Nanobody substitutions against a Deinococcus DUF5666 protein

A tryptophan on a β-strand is the most distinctive residue of this site on a DUF5666 domain-containing protein from Deinococcus. Around it lie strands bearing valine, isoleucine and arginine, and loops containing serine and proline. The binder is a 120-residue nanobody. All structures and binding effects here are computed estimates, and none has been measured.

Target sequence: MLCAALLALSPVAQASTPQPITLKLLREGVLLSGTLKLSRSDELLGVWSSAGRARLMRCEPRCKVVSSLPVPGTLTVGPDARARVVLGGTFKVGQRVGLVFRLKNSQILSVQAVVTR

Starting nanobody: QVQLQESGGGLVQPGGSLRLSCAASGSVSSIVFVGWYRQAPGKQREQVATIFNNGDTDYADSVKGRFTISRDNAKNTVYLQMNSLKPEDTAVYYCNALYWKNPDNPADSWGQGTQVTVSS

Predicted complex (target, then binder):
Amino acid sequence: MLCAALLALSPVAQASTPQPITLKLLREGVLLSGTLKLSRSDELLGVWSSAGRARLMRCEPRCKVVSSLPVPGTLTVGPDARARVVLGGTFKVGQRVGLVFRLKNSQILSVQAVVTR
Amino acid sequence: QVQLQESGGGLVQPGGSLRLSCAASGSVSSIVFVGWYRQAPGKQREQVATIFNNGDTDYADSVKGRFTISRDNAKNTVYLQMNSLKPEDTAVYYCNALYWKNPDNPADSWGQGTQVTVSS
């Protein structure tokens, strides 16, 4: 009974997105590519894999590391986006990587993403 | 696989102080961060403060300069020092930890909540 009550208070939400989030292979890491869609506006405070914390960047057009990224309902990240999320480390094409998104006002979201070229 | 136990809540006058504790047990080496959230009746749960495994911290704007999050790695315990408390800080405070269940699957754990009431 007590364990069931704790689980009811602490759900890990799965993100529901129109496109899957993928990881585009770089020389020394991966770049997140895709769209994070939320039911309400929020702020992305961080992204993690088991290997470490991602860098959050805003490019306008020069890229700067930032502490958070706004999510006004949706946030598009990727090589052609103004928002970028980069994980360092060694990865290979086809690898599945668990990702965790920490939001300011919402529950933590988790997804699995595949490394692509 | 990570369990959290909160303590330190209570009744305090405006301007007073409280220290919340969150003791972690289980797979504590897999913790990525520990944070405090709060929820007042009829309101959304909101982030208060977070401490990451590299030592970085984040705070909600409403508590900056008044609250301090810290960690004692020997005790696997995270503290929230709350100073200059206001009636608006009245809420149930929840400790939250994110940890890796395995490399592909993150999970979070929540404490049971501890009531903080700031009232004359």

Numbering runs sequentially along each chain and follows no antibody scheme. Substitutions are always in the binder. Each mutant is made from and compared with the reference, meaning the best design so far, which is initially the starting nanobody.

V32P+F33M changes adjacent CDR1 residues. Val32 rests on target Trp48, and Phe33 on target Trp48, Arg102 and Ile108. In complex with the target, this mutant is predicted to be about affinity-neutral, and the reference stays. The mutant cannot be placed reliably on the target, so its contacts offer no explanation.

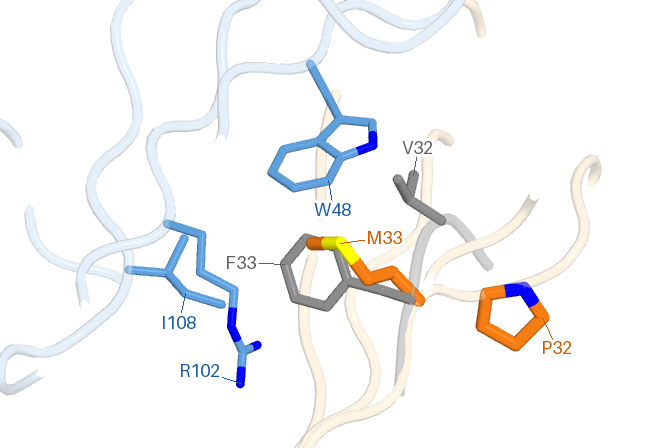
V32P+F33M laid onto the earlier design's pose, with old side chains in gray, new ones in orange, and target Trp48, Arg102 and Ile108 in blue. The close-ups each come from a single predicted structure, whose polar contacts are dashed; the description keeps to bonds found in a majority of the models.

D108N replaces a CDR3 aspartate that lies against target Val12 with its neutral amide. The verdict is a large predicted gain, and this mutant becomes the reference. Asn108 hydrogen-bonds to target Ser10 and sits against target Pro11. The pose also shifts, bringing binder Phe33 onto target Pro11, binder Phe52 onto target Ile108, and binder Asn53 into a hydrogen bond with target Trp48. A carboxylate is probably costly to bury against this uncharged, largely nonpolar loop.

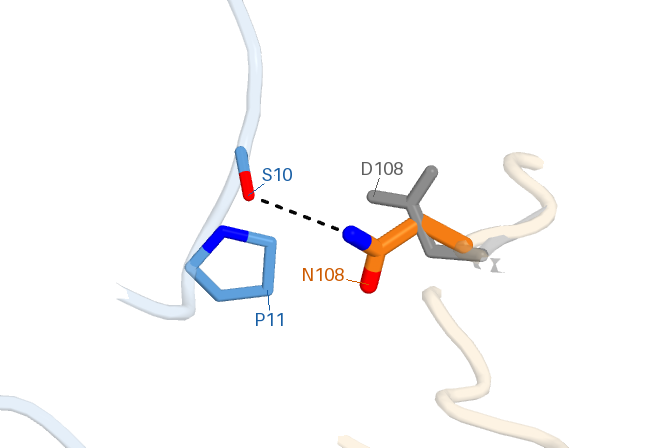
D108N beside target Ser10 and Pro11, with the old binder laid onto the new pose.

F52Y adds a hydroxyl to the CDR2 ring that contacts target Trp48, Arg102 and Ile108. It is expected to weaken binding greatly and is dropped. No dependable pose emerges. The hydroxyl may lack room or a hydrogen-bond partner, but there are no contacts to confirm this.

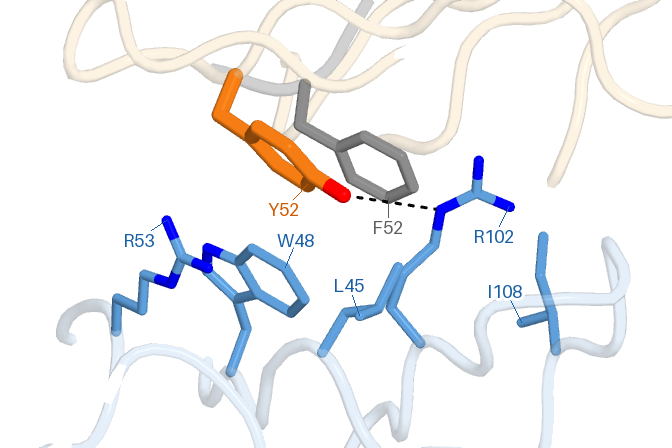
F52Y with target Leu45, Trp48, Arg53, Arg102 and Ile108.

W100F+P106I alters two CDR3 positions. Trp100 lies across target Trp48, Ser49, Ser50, Gly98, Leu99 and Val100 and hydrogen-bonds to the Ser49 backbone, while Pro106 touches target Val100. The pair is predicted to enhance affinity and becomes the reference. Phe100 keeps the same patch apart from Leu99 and the hydrogen bond, and Ile106 reaches target Ser110 as well as Val100. Nonpolar shape may matter more here than the indole's hydrogen bond, though neither substitution can be credited alone.

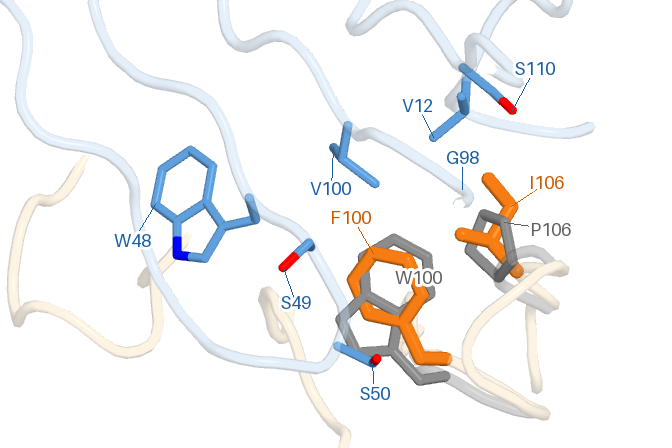
W100F+P106I with target Val12, Trp48, Ser49, Ser50, Gly98, Val100 and Ser110.

F33Y puts a hydroxyl on the CDR1 ring, which in the reference touches target Val12 and Ile108. The computed verdict is neutral, and it is not kept. Tyr33 retains only Ile108. Binder Ile106 trades target Ser110 for Gly98 and Leu99, binder Leu98 leaves target Val12, and binder Asp104 loses its backbone bond to target Gly98. These changes appear to be minor or to offset one another.

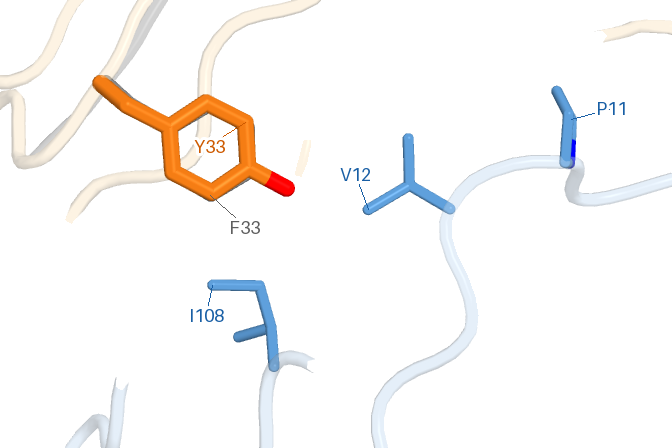
F33Y with target Pro11, Val12 and Ile108.

V32F enlarges the CDR1 side chain that sits against target Trp48 and Val100. Binding is expected to be much weaker, so the reference stands. Phe32 touches the same residues, but CDR2 suffers: binder Phe52 and Asn53 lose target Trp48, and binder Asn54 loses target Arg53. The added bulk probably crowds CDR2 away from the tryptophan.

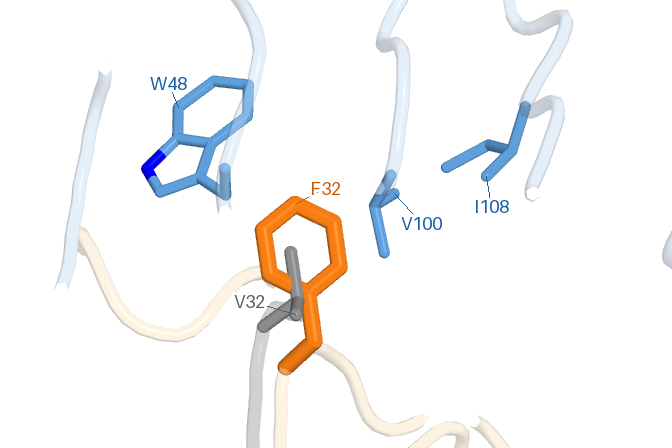
V32F with target Trp48, Val100 and Ile108.

F52V puts a small branched side chain in place of the ring on target Trp48, Arg102 and Ile108. This mutant is predicted to reduce affinity sharply and is discarded. Val52 no longer reaches Ile108. The bond from binder Asn53 to target Trp48 also goes, as do the contacts of binder Asn54 with target Arg53 and binder Phe33 with target Val12. Valine seems to fill the space poorly, with nothing to make up for it.

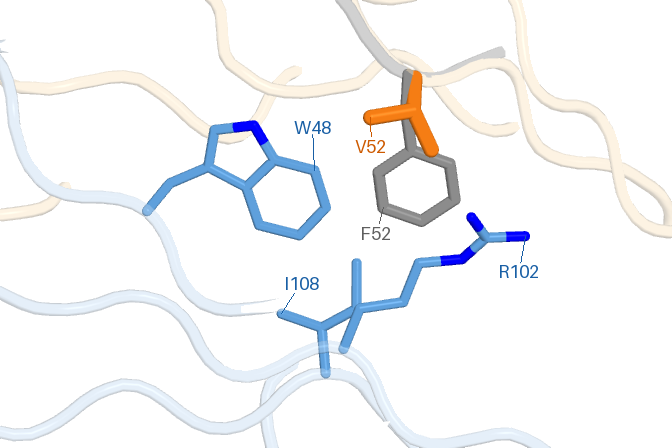
F52V with target Trp48, Arg102 and Ile108.

N54R+N108L changes CDR2 Asn54, which touches target Arg53, and CDR3 Asn108, which touches target Pro11. The verdict is a large predicted loss, and neither is kept. Both new side chains retain those partners. Binder Asp56 gains a salt bridge to target Arg53, while binder Asp104 loses its backbone bond to target Gly98. Repulsion between the new arginine and target Arg53 is a plausible cause, although this pair alone cannot establish it.

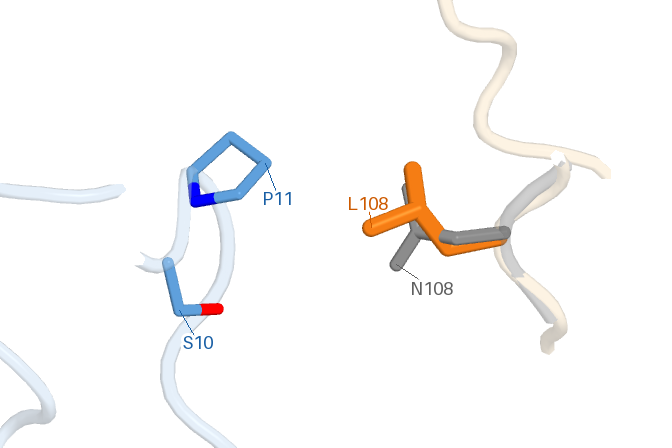
N108L, one substitution of the pair, with target Ser10 and Pro11.

F52D+N105A replaces the ring on target Trp48, Arg102 and Ile108 with an acid, and trims CDR3 Asn105, which only grazes target Gln112. The pair is expected to weaken binding and is set aside. Asp52 keeps Trp48 and forms a salt bridge with Arg102, but binder Asp56 loses its own bridge to that arginine, and binder Asp104 loses the one to target Arg96. Ala105 makes no lasting contact. Binder Phe33 moves from target Val12 to Trp48, Val100 and Arg102. The new ion pair probably just replaces an existing one, at the expense of nonpolar packing.

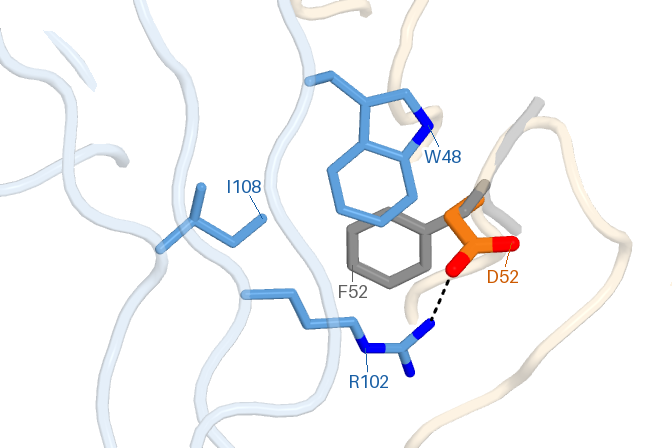
F52D, one substitution of the pair, with target Trp48, Arg102 and Ile108.

F52P+D104F removes the same ring along with a well-connected CDR3 aspartate. Asp104 forms a salt bridge with target Arg96 and hydrogen bonds with target Gly98 and Gln112. The mutant is predicted to be roughly affinity-neutral, so the reference is unchanged. Pro52 touches only target Trp48, and Phe104 lies on target Arg96 and Val97. Binder Phe33 again moves onto target Trp48, Val100 and Arg102, while binder Asp56 loses its salt bridge and binder Phe100 leaves Trp48. New packing may offset the losses, but the contacts do not clearly explain why so much change costs so little.

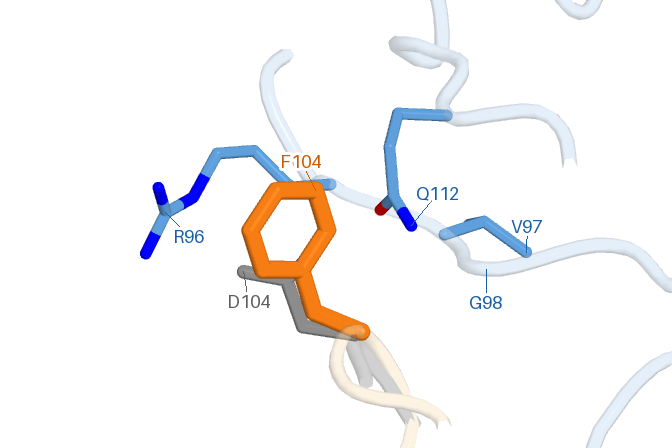
D104F, one substitution of the pair, with target Arg96, Val97, Gly98 and Gln112.

N53K replaces the CDR2 amide that hydrogen-bonds to target Trp48. The computed verdict is a loss, and the asparagine stays. Lys53 finds no stable partner. The missing hydrogen bond is the likely reason, and a positive charge may also be unwelcome on a face carrying target Arg53 and Arg102.

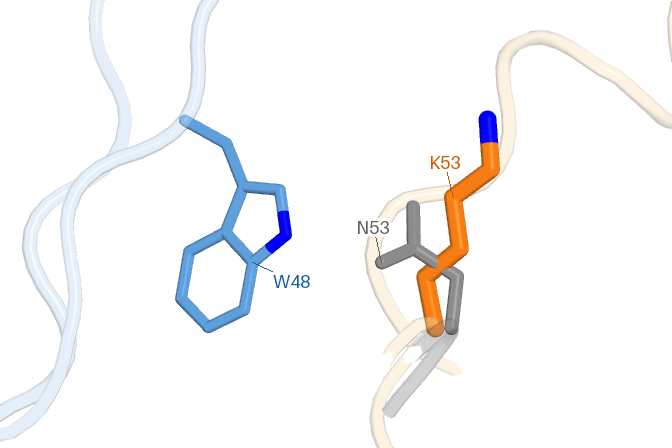
N53K with target Trp48.

F100N puts a small polar group in place of the CDR3 ring covering target Trp48, Ser49, Ser50, Gly98 and Val100. Binding is expected to weaken greatly, and the mutant is dropped. It has no reliably modelled pose. Since both tryptophan and phenylalanine span this patch, a broad aromatic surface is probably what holds the loop there.

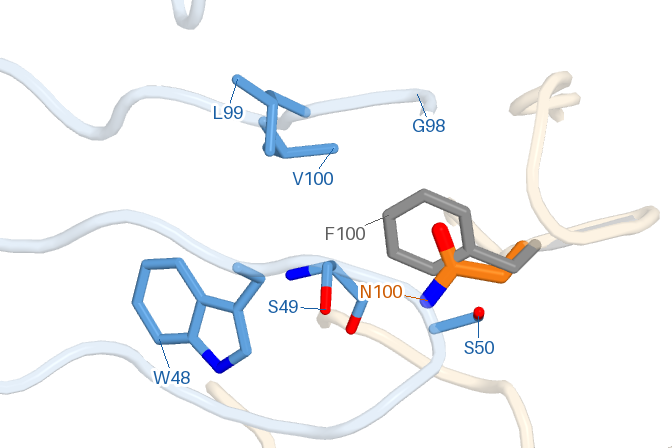
F100N laid onto the earlier design's pose, with target Trp48, Ser49, Ser50, Gly98, Leu99 and Val100.

N108L now appears alone, replacing the amide next to target Pro11. It is predicted to be affinity-neutral and is not adopted. Leu108 rests on Pro11 just as asparagine does. This points to N54R as the main problem in the earlier pair. It also suggests that D108N helps chiefly by removing a charge, since leucine has no side-chain hydrogen bond to offer.

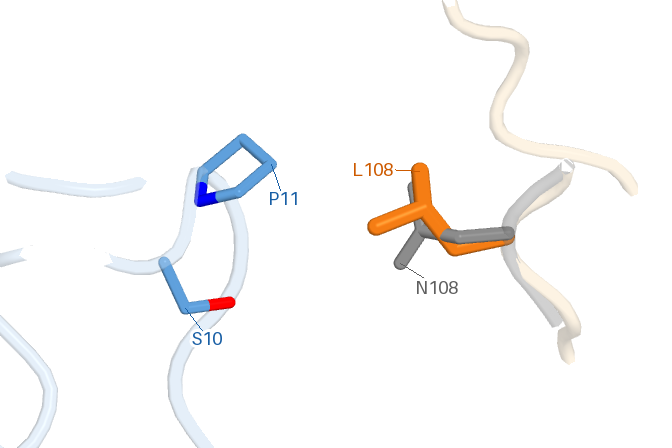
N108L with target Ser10 and Pro11.

F33S removes the CDR1 ring from target Val12 and Ile108. The predicted verdict is neutral, and the reference stands. Ser33 only brushes Ile108, while binder Asp56 settles against target Arg102 and binder Ile106 adds target Gly98 and Leu99. The ring apparently contributes little that small adjustments elsewhere cannot replace.

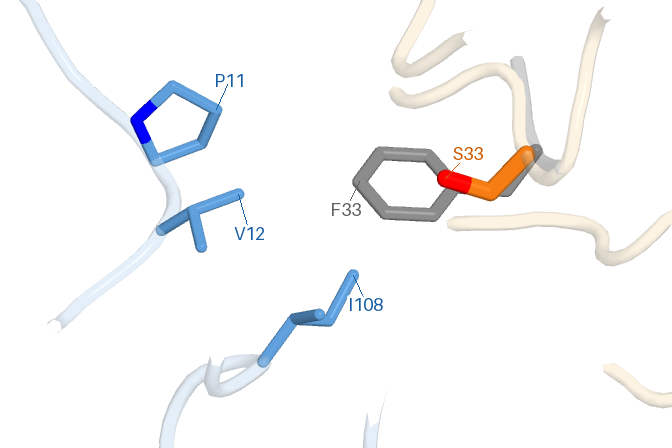
F33S with target Pro11, Val12 and Ile108.

D58S+P103N changes CDR2 Asp58, in marginal contact with target Arg102, and CDR3 Pro103, whose backbone hydrogen-bonds to that of target Gly98. The pair is expected to weaken binding and is not kept. Ser58 remains marginal, and Asn103 keeps the backbone bond and adds one to target Ser50. However, binder Asp104 loses its salt bridge to target Arg96. Either a looser loop without proline or less negative charge near Arg102 could be responsible.

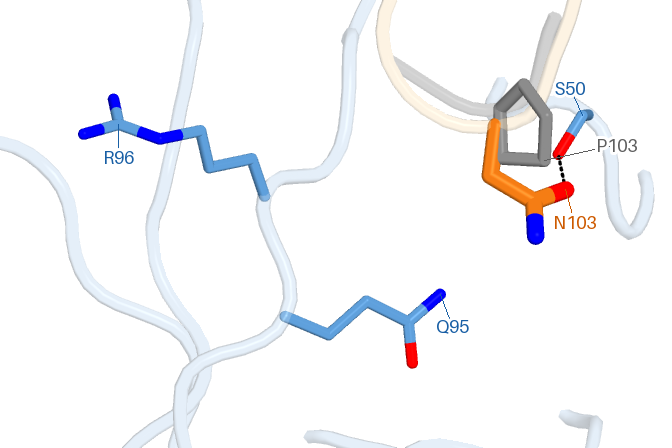
P103N, one substitution of the pair, with target Ser50, Gln95 and Arg96.

F33L puts an aliphatic side chain in place of the ring on target Val12 and Ile108. This mutant is predicted to be about affinity-neutral, leaving the reference as it is. Leu33 holds only Ile108, and binder Asn108 loses target Pro11, while binder Asp56 and Ile106 gain the same contacts as with serine. Position 33 seems indifferent to both size and polarity across the residues tried.

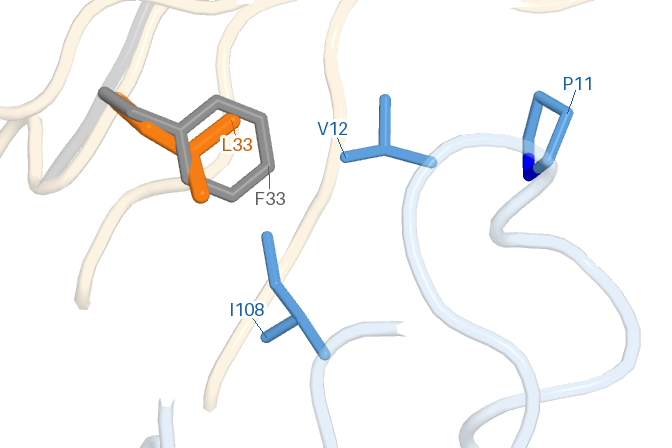
F33L with target Pro11, Val12 and Ile108.

F52W enlarges the CDR2 ring that meets target Trp48, Arg102 and Ile108. The verdict is a predicted gain, and this mutant becomes the reference. Trp52 keeps those partners and extends to target Val100. Binder Asp56 packs against target Arg102, the backbone of binder Thr57 hydrogen-bonds to it, and framework Arg45 meets target Leu9, although binder Ile106 loses target Val100 and Ser110. The indole probably covers the nonpolar strand surface more fully while giving the arginine a broad face to lie against. Given the tyrosine result, shape seems to matter as well as size.

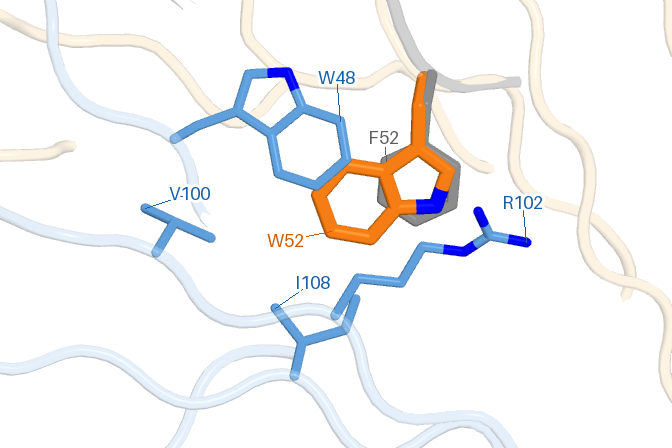
F52W with target Trp48, Val100, Arg102 and Ile108.

The best design overall is F52W+W100F+P106I+D108N. Its interface is modelled with confidence, and it is predicted to bind far better than the starting nanobody.

Final nanobody: QVQLQESGGGLVQPGGSLRLSCAASGSVSSIVFVGWYRQAPGKQREQVATIWNNGDTDYADSVKGRFTISRDNAKNTVYLQMNSLKPEDTAVYYCNALYFKNPDNIANSWGQGTQVTVSS

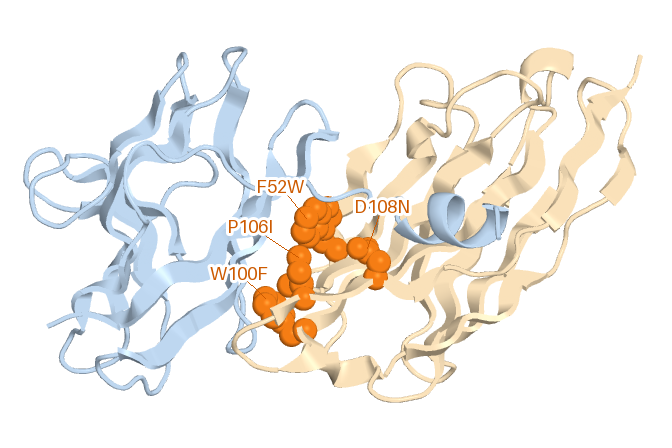
The whole final complex, with the target in pale blue, the binder in pale orange, and side chains that differ from the start as orange spheres.

For this target, the predictions favor aromatic residues on either side of target Trp48: tryptophan at binder position 52, reaching target Val100, Arg102 and Ile108, and phenylalanine at binder position 100, reaching target Ser49, Ser50 and Gly98. Alongside them they favor a compact residue such as valine at binder position 32 and the hydrogen bond from binder Asn53. Binder position 108 does best uncharged beside target Pro11, as asparagine or leucine, while position 33 is permissive.

The target's arginines are met by acids in the favored model, with binder Asp56 and Asp58 on Arg102 and binder Asp104 on Arg96, although Asp104 can be replaced without predicted cost in one paired mutant. Binder Pro103 helps tie CDR3 to the target strand through its backbone. The predictions argue against bulk at binder position 32, tyrosine or valine at 52, a small polar residue at 100, aspartate at 108, and positive charge at 53 and probably 54.